# Nanobody substitutions against Acrasis kona Cdkl2

Target, Cdkl2 from Acrasis kona (possibly a single domain): MKRIFTVIDLRVNHDKEIPLRADVRLENHRWEATSSRNDILSVSLKPGMQPGVKYPNHNATFVCRGLRAGQATVTFVYRLPNDTVELQKRRVIFNVLNK

Starting nanobody, numbered sequentially rather than by an antibody scheme: QVQLQESGGGLVQAGGSLRLSCAASGSISRKSLMGWYRQAPGKEREFVAGITSSGSTSYADSVKGRFTISRDNAKNTVYLQMNSLKPEDTAVYYCAVEQFRDTDDPFGDWNSEIYWGQGTQVTVSS

This is the structural model for those sequences.
Amino acid sequence: MKRIFTVIDLRVNHDKEIPLRADVRLENHRWEATSSRNDILSVSLKPGMQPGVKYPNHNATFVCRGLRAGQATVTFVYRLPNDTVELQKRRVIFNVLNK
Amino acid sequence: QVQLQESGGGLVQAGGSLRLSCAASGSISRKSLMGWYRQAPGKEREFVAGITSSGSTSYADSVKGRFTISRDNAKNTVYLQMNSLKPEDTAVYYCAVEQFRDTDDPFGDWNSEIYWGQGTQVTVSS
């Protein structure tokens, strides 16, 4: 069985926002993101997101920024921070392009 | 397939306590949330409490400090200890198991499947 991954083309010095929904019933659980190649593509939580507080919605938006031509995979996991149980995982492949 | 069997409901006076149990049969993923919802007559079903396989808990504001959820992973059983019961806690209580799945689409809907029990009546008299 062959899986089709989401692939995004992104130019160097451009950003792509990835919005992710949260389950507000899971107190202190949040989305976390990592890049397989931080020298190619950075990922960071958009400012103003505040996990673990009394808000009706803990949705997260991550900003992925192209840094250098190449390919990187961003992995998003939803869990209690540092827990080994990952309730949901999502992956995005970025092709970072010079022009 | 997951099947759920609740027990422990009944009639109790205000200020009293009840303990609900829910046994799950079938395969339960480690990526799961077990919990309780309730529905009073004429009202929508509402979340009460949930617990993940790692033991992380969540409670509705209306029950915090009075209800405690716990989980026995070896038995696939979840418990709800209900203390200081009030007439407004009167409802049918439903056990639920939500099993989460990974996806390769970060823009897709929340990827999970939820299984429901038949419900157990809790009645709190004044």
């Amino acid at each position: 069985m062959k899986r089709i991954f989401t692939v995004i083309d992104l130019r160097v010095n451009h950003d792509k926002e990835i919005p992710l929904r949260a389950d507000v019933r899971l107190e202190n659980h949040r989305w976390e993101a990592t890049s397989s190649r931080n020298d190619i593509l950075s990922v960071s939580l958009k400012p103003g997101m505040q996990p673990g507080v009394k808000y009706p919605n803990h949705n997260a938006t991550f900003v992925c920024r192209g840094l250098r031509a190449g390919q990187a995979t961003v992995t998003f996991v939803y869990r209690l921070p540092n827990d080994t149980v990952e309730l949901q995982k999502r992956r995005v492949i970025f092709n970072v392009l010079n022009k | 397939q997951v099947q759920l069997q609740e027990s422990g409901g009944g009639l109790v006076q205000a200020g009293g306590s009840l303990r609900l149990s829910c046994a799950a049969s079938g395969s339960i993923s480690r990526k799961s949330l077990m919990g309780w919802y309730r529905q009073a007559p004429g009202k929508e079903r509402e979340f009460v409490a949930g617990i993940t396989s790692s033991g992380s808990t969540s409670y509705a504001d209306s029950v915090k400090g009075r209800f405690t959820i716990s989980r026995d992973n070896a038995k696939n059983t979840v418990y709800l200890q209900m203390n200081s019961l009030k007439p407004e806690d009167t409802a049918v209580y439903y056990c639920a198991v939500e099993q989460f799945r990974d996806t390769d689409d970060p823009f897709g809907d929340w990827n999970s499947e939820i299984y429901w029990g038949q419900g157990t009546q809790v009645t709190v008299s004044s």

All structures and outcomes here are predictions from a structural model and have not been verified by measurement.

## CDR loops around target L87, H29 and R21

Computationally, the binder carrying F100Q in CDR3 bound less favorably than the template (the best design so far, here the starting nanobody). F100 had rested against target L87, whereas the glutamine variant could not be placed reliably on the target. A polar amide was probably a poor substitute for a ring beside that leucine.

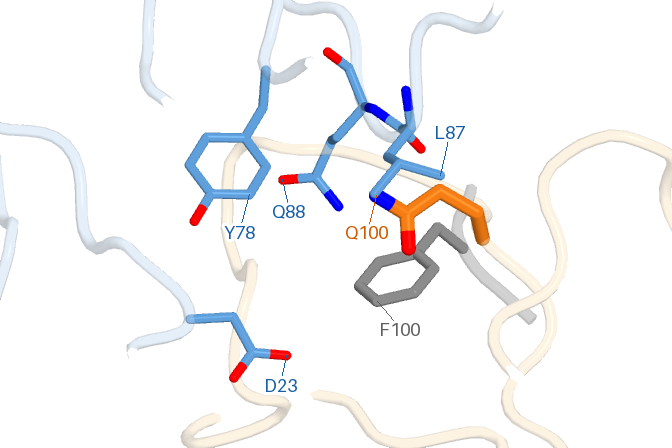
F100Q overlaid on the template's pose near target D23, Y78, L87 and Q88, with the old side chain gray, the new one orange and target residues blue. The close-ups each come from a single predicted structure, whose polar contacts are dashed; the text goes by what most predictions agree on, which may be fewer bonds.

With S56R in CDR2, the binder showed a predicted loss of affinity relative to the template. The serine had only grazed target E27, H29 and L80. Arginine might have paired with E27, but no dependable binding mode emerged, perhaps because the long side chain lacked room.

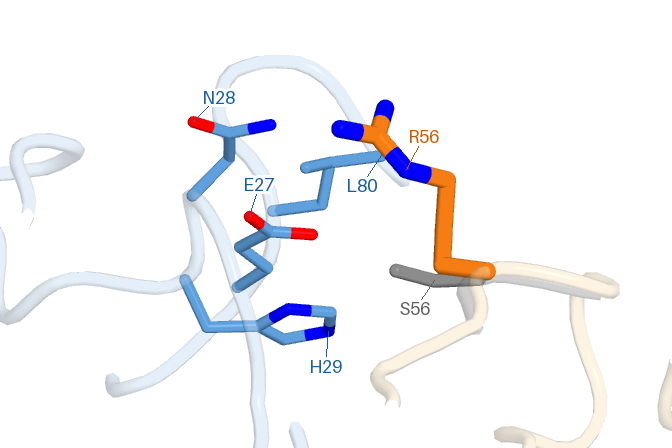
S56R overlaid on the template's pose beside target E27, N28, H29 and L80.

D109W in CDR3 was expected to weaken the complex. The aspartate had formed a salt bridge with target R21, and the tryptophan variant's position was uncertain. Either the lost charge or the added bulk could have been responsible.

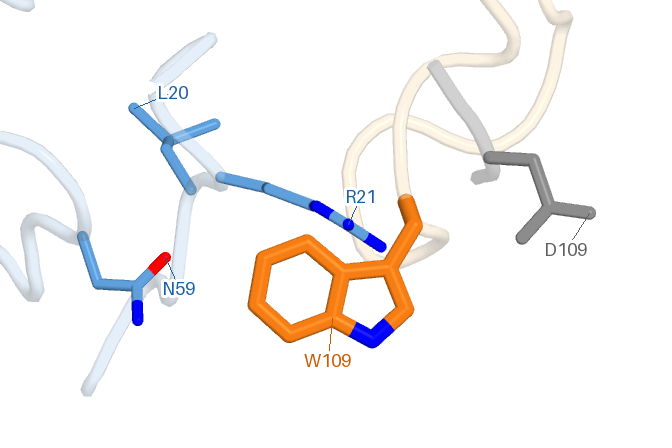
D109W with target L20, R21 and N59.

In the model, the F100V binder compared unfavorably with the template, and its placement was unresolved. Valine kept the position hydrophobic, but it is short and branched, and may not have covered target L87 as the ring had.

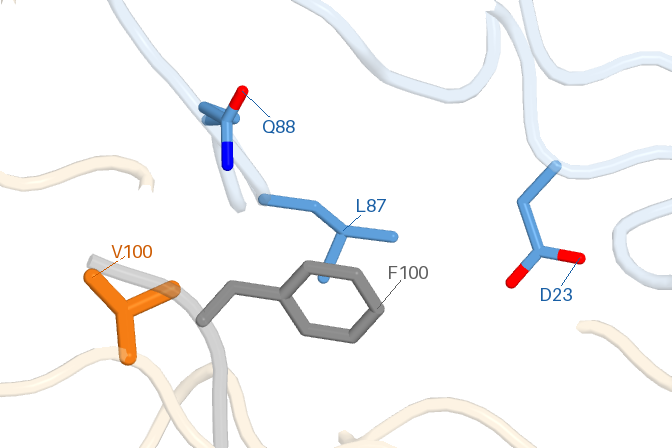
F100V superimposed on the template's pose near target D23, L87 and Q88.

The next trial combined S58A in CDR2 with D102S and T103N in CDR3, and predicted affinity fell. Binder S58 had hydrogen-bonded to the backbone of target R25, while D102 and T103 had both bonded to that of target K89. Alanine has no hydroxyl to make the bond to R25, but without a trustworthy structure the loss could not be assigned to any one substitution.

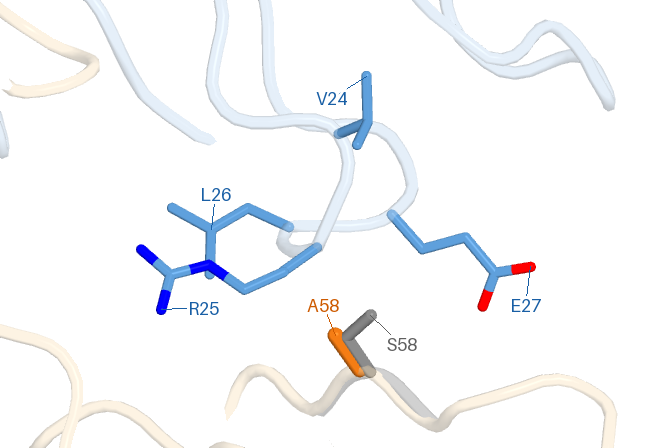
S58A superimposed on the template's pose alongside target V24, R25, L26 and E27.

T52R in CDR2 was predicted to weaken binding. The threonine had lain at the edge of contact with target L26, H29 and L87, and the variant found no well-defined position. A large, charged side chain plausibly fitted badly among these mostly nonpolar neighbors.

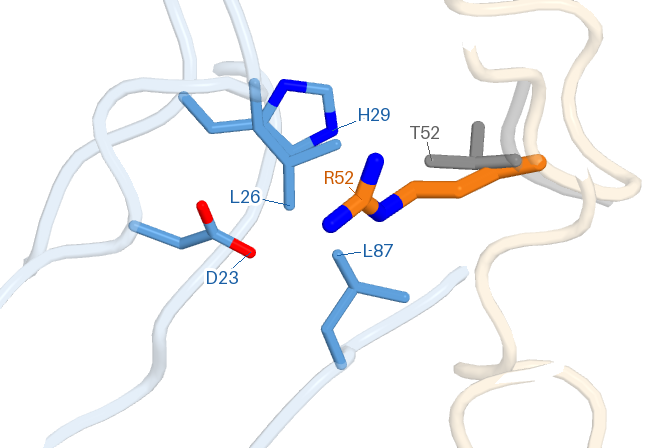
T52R overlaid on the template's pose among target D23, L26, H29 and L87.

Computationally, the binder carrying K31V in CDR1 and F100I bound less well than the template. Binder K31 had hydrogen-bonded to the backbone of target E86, and both original residues had leaned on target L87. The variant could not be docked convincingly. Shorter, branched side chains may have left L87 uncovered, though their effects were not separated. The starting nanobody remained the template.

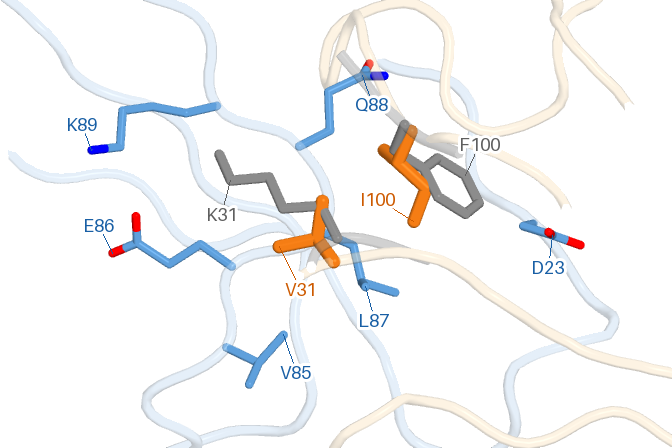
F100I and K31V laid onto the template's pose near target D23 and V85 through K89.

## The CDR2 tip near target D83, with neighboring loops

S54A in CDR2 brought a predicted gain in affinity and was carried forward. The serine had hydrogen-bonded to target D83 and touched V85, while alanine merely brushed D83. Elsewhere, binder S56 settled against target L80, D104 formed a salt bridge with target R91, and W110 bonded to the backbone of target R21. The gain may have come from this wider adjustment, since the local contacts did not explain it.

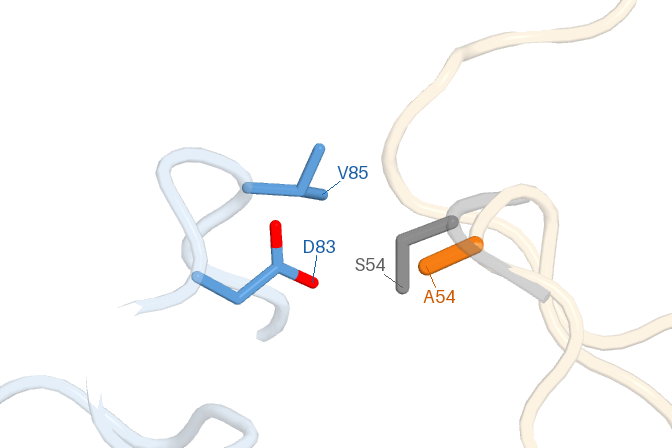
S54A beside target D83 and V85.

Together, A54Y, Y59R just past CDR2 and P106V in CDR3 were expected to strengthen the complex, and this variant became the template. Binder Y54 hydrogen-bonded to target H29 and spread over L80, V85 and L87. Binder R59 only skimmed target E27, where the tyrosine had made no lasting contact.

Binder V106 kept the proline's backbone bond to target R90, added one to T6, and touched F76 instead of V92. Unlike proline, valine has a backbone NH to donate, which may suit a loop lying beside a strand. The S56–L80 and D104–R91 contacts disappeared. No single substitution could be credited with the gain.

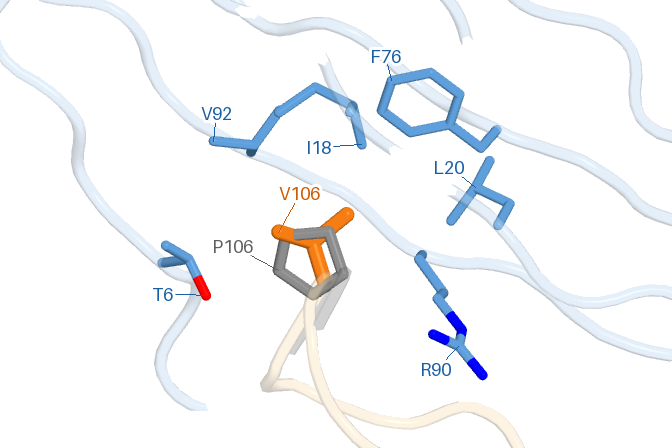
P106V amid target T6, I18, L20, F76, R90 and V92.

In the model, Y54S bound comparably to the template and was not kept. Serine restored the hydrogen bond to target D83 but gave up the tyrosine's contacts with H29 and the hydrophobic residues nearby. The ring therefore seemed dispensable, suggesting that the previous gain owed more to position 59, position 106 or both.

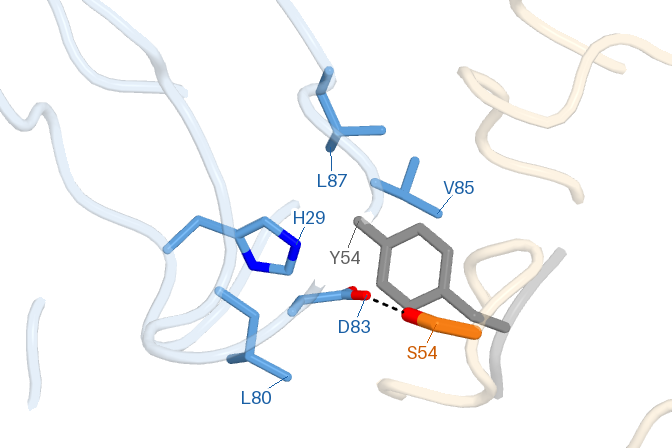
Y54S with target H29, L80, D83, V85 and L87.

## CDR1 and CDR3 around target Q88

The binder carrying K31H and the CDR3 substitution W110V showed a large predicted loss of affinity, and its orientation became unclear. Binder K31 had contacted target E86 and L87. W110 had bonded to the backbone of target R21 and nestled among A22, D23, L26, W31, Y78 and Q88. Valine could hardly fill so broad a site, making it the likelier cause, although histidine may have contributed.

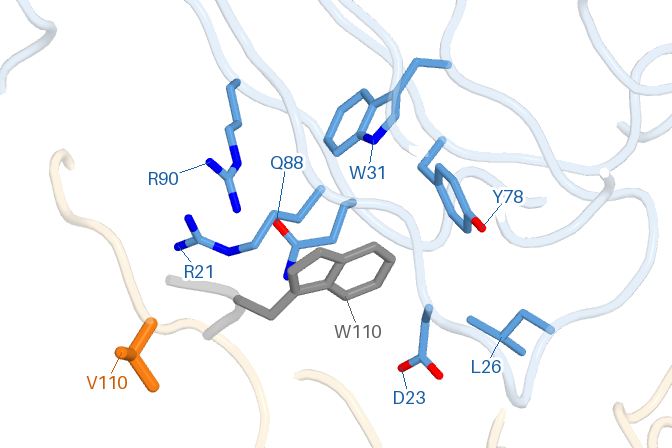
W110V overlaid on the template's pose among target R21, D23, L26, W31, Y78, Q88 and R90.

F100M was expected to weaken the complex greatly. In this template the phenylalanine spanned target L26 and L87, while the methionine variant had no reliable placement. Methionine is hydrophobic and fairly long, so the result suggested that a flat, rigid ring mattered here.

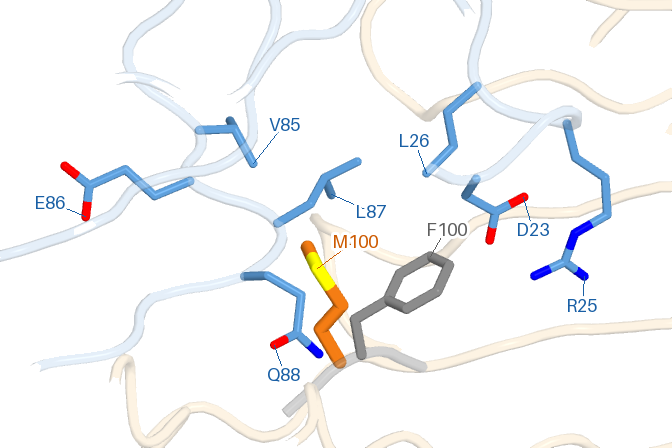
F100M superimposed on the template's pose near target D23, R25, L26 and V85 through Q88.

Computationally, D109V bound about as well as the template and was not adopted. The aspartate by now made only glancing contact with target R21 and R90, and valine just reached R90. Binder D105 gained hydrogen bonds to target T6 as D102 lost its hold on target K89. The charge appeared unnecessary in this template, so the earlier tryptophan may have been too bulky or may have removed a salt bridge that mattered then.

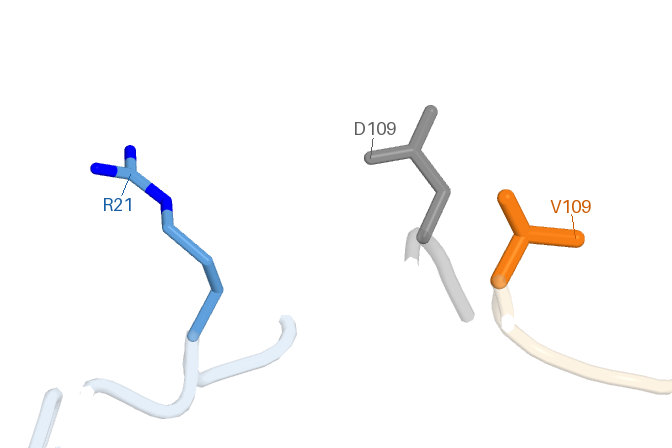
D109V next to target R21.

With D102L in CDR3, predicted affinity was essentially unchanged, and the template stayed as it was. Leucine gave up the aspartate's hydrogen bond to the backbone of target K89 and lay against Q88 and K89. Binder R101 lost a backbone bond to target Q88, while D105 gained one to target R90. These exchanges apparently balanced out.

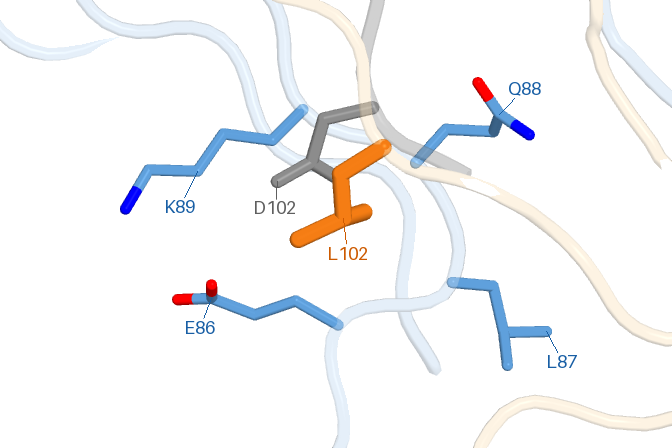
D102L alongside target E86, L87, Q88 and K89.

## CDR3 along the target strand from L87 to V92

D104Q and G108A, both in CDR3, were predicted to strengthen the complex and were carried forward together. Binder D104 had sat by target R3 and I4, with its backbone bonded to T6. Q104 instead paired backbone to backbone with target K89 and R91 and lay against R90. A108 lost the glycine's backbone bond to target R90, and binder T103 picked up contacts with target R3, F5 and K89. Strand-like pairing and a stiffer loop may have helped, but neither substitution was tried alone.

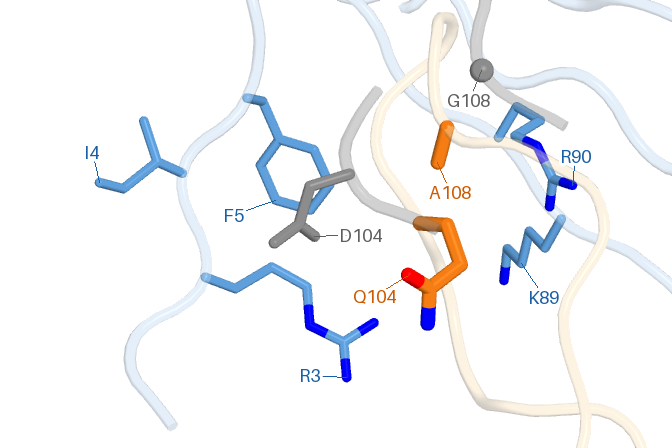
D104Q and G108A with target R3, I4, F5, K89 and R90.

In the model, the binder carrying F100W bound more favorably than the template and replaced it. The phenylalanine in that template had touched only target L87, whereas tryptophan reached both L26 and L87. Binder T103 traded its contacts with target R3, F5 and K89 for a hydrogen bond to R90, and Q104 added one to target R91. A broad aromatic face seemed to suit these leucines, consistent with the losses for every nonaromatic replacement.

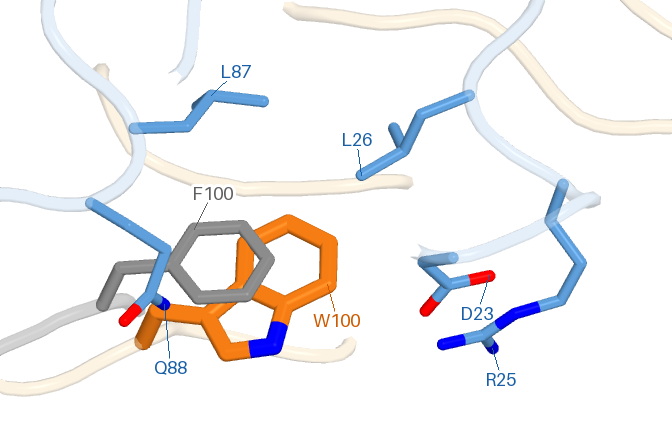
F100W among target D23, R25, L26, L87 and Q88.

D105Y in CDR3 gave a predicted loss of affinity and was not kept. The aspartate had hydrogen-bonded to both the side chain and backbone of target T6. Tyrosine rested against T6 without those bonds, and its own backbone bonded to target R90. The T103–R90 hydrogen bond and the V106–R91 backbone pairing also vanished, suggesting that the small carboxylate had helped keep the loop aligned.

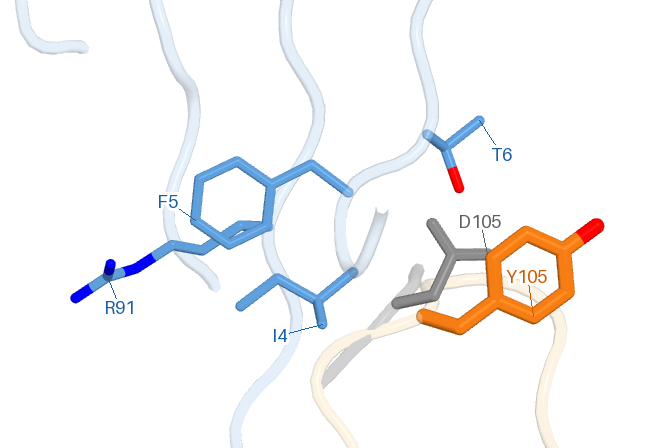
D105Y beside target I4, F5, T6 and R91.

## The interface as a whole

The best design carried S54Y, Y59R, F100W, D104Q, P106V and G108A. It was predicted to bind far better than the starting nanobody, although its modelled interface was only moderately certain.

Final sequence: QVQLQESGGGLVQAGGSLRLSCAASGSISRKSLMGWYRQAPGKEREFVAGITSYGSTSRADSVKGRFTISRDNAKNTVYLQMNSLKPEDTAVYYCAVEQWRDTQDVFADWNSEIYWGQGTQVTVSS

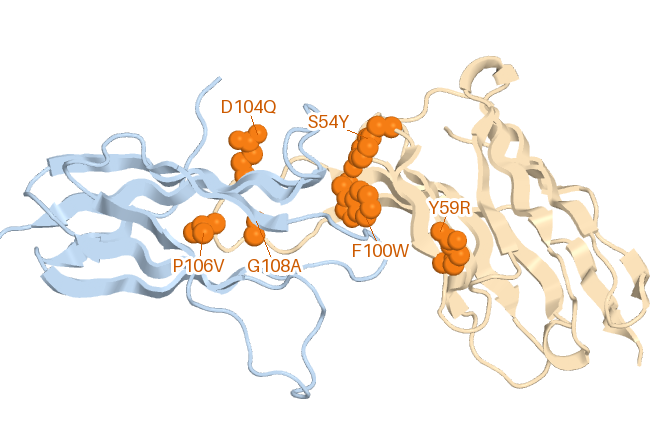
The whole final complex, with the target pale blue, the binder pale orange and side chains that differ from the start shown as orange spheres.

The predictions favored a large aromatic residue at binder position 100, with tryptophan covering target L26 and L87. They also supported keeping W110 in the broad site around target R21, D23 and Y78, although it was only changed together with K31.

In the favored arrangement, the CDR3 backbone ran along target R90 and R91. Q104 paired with that strand, V106 offered a compact hydrophobic side chain to target F76 and V92, and D105 hydrogen-bonded to target T6. Binder Y37, F47, S58 and E98 surrounded target R25 with polar bonds, an aromatic face and a complementary charge, though none was tested alone. Binder positions 54 and 102 were more tolerant, and position 109 accepted valine.

The predictions argued against nonaromatic residues at binder position 100, arginine at 52 or 56, tyrosine at 105 and tryptophan at 109.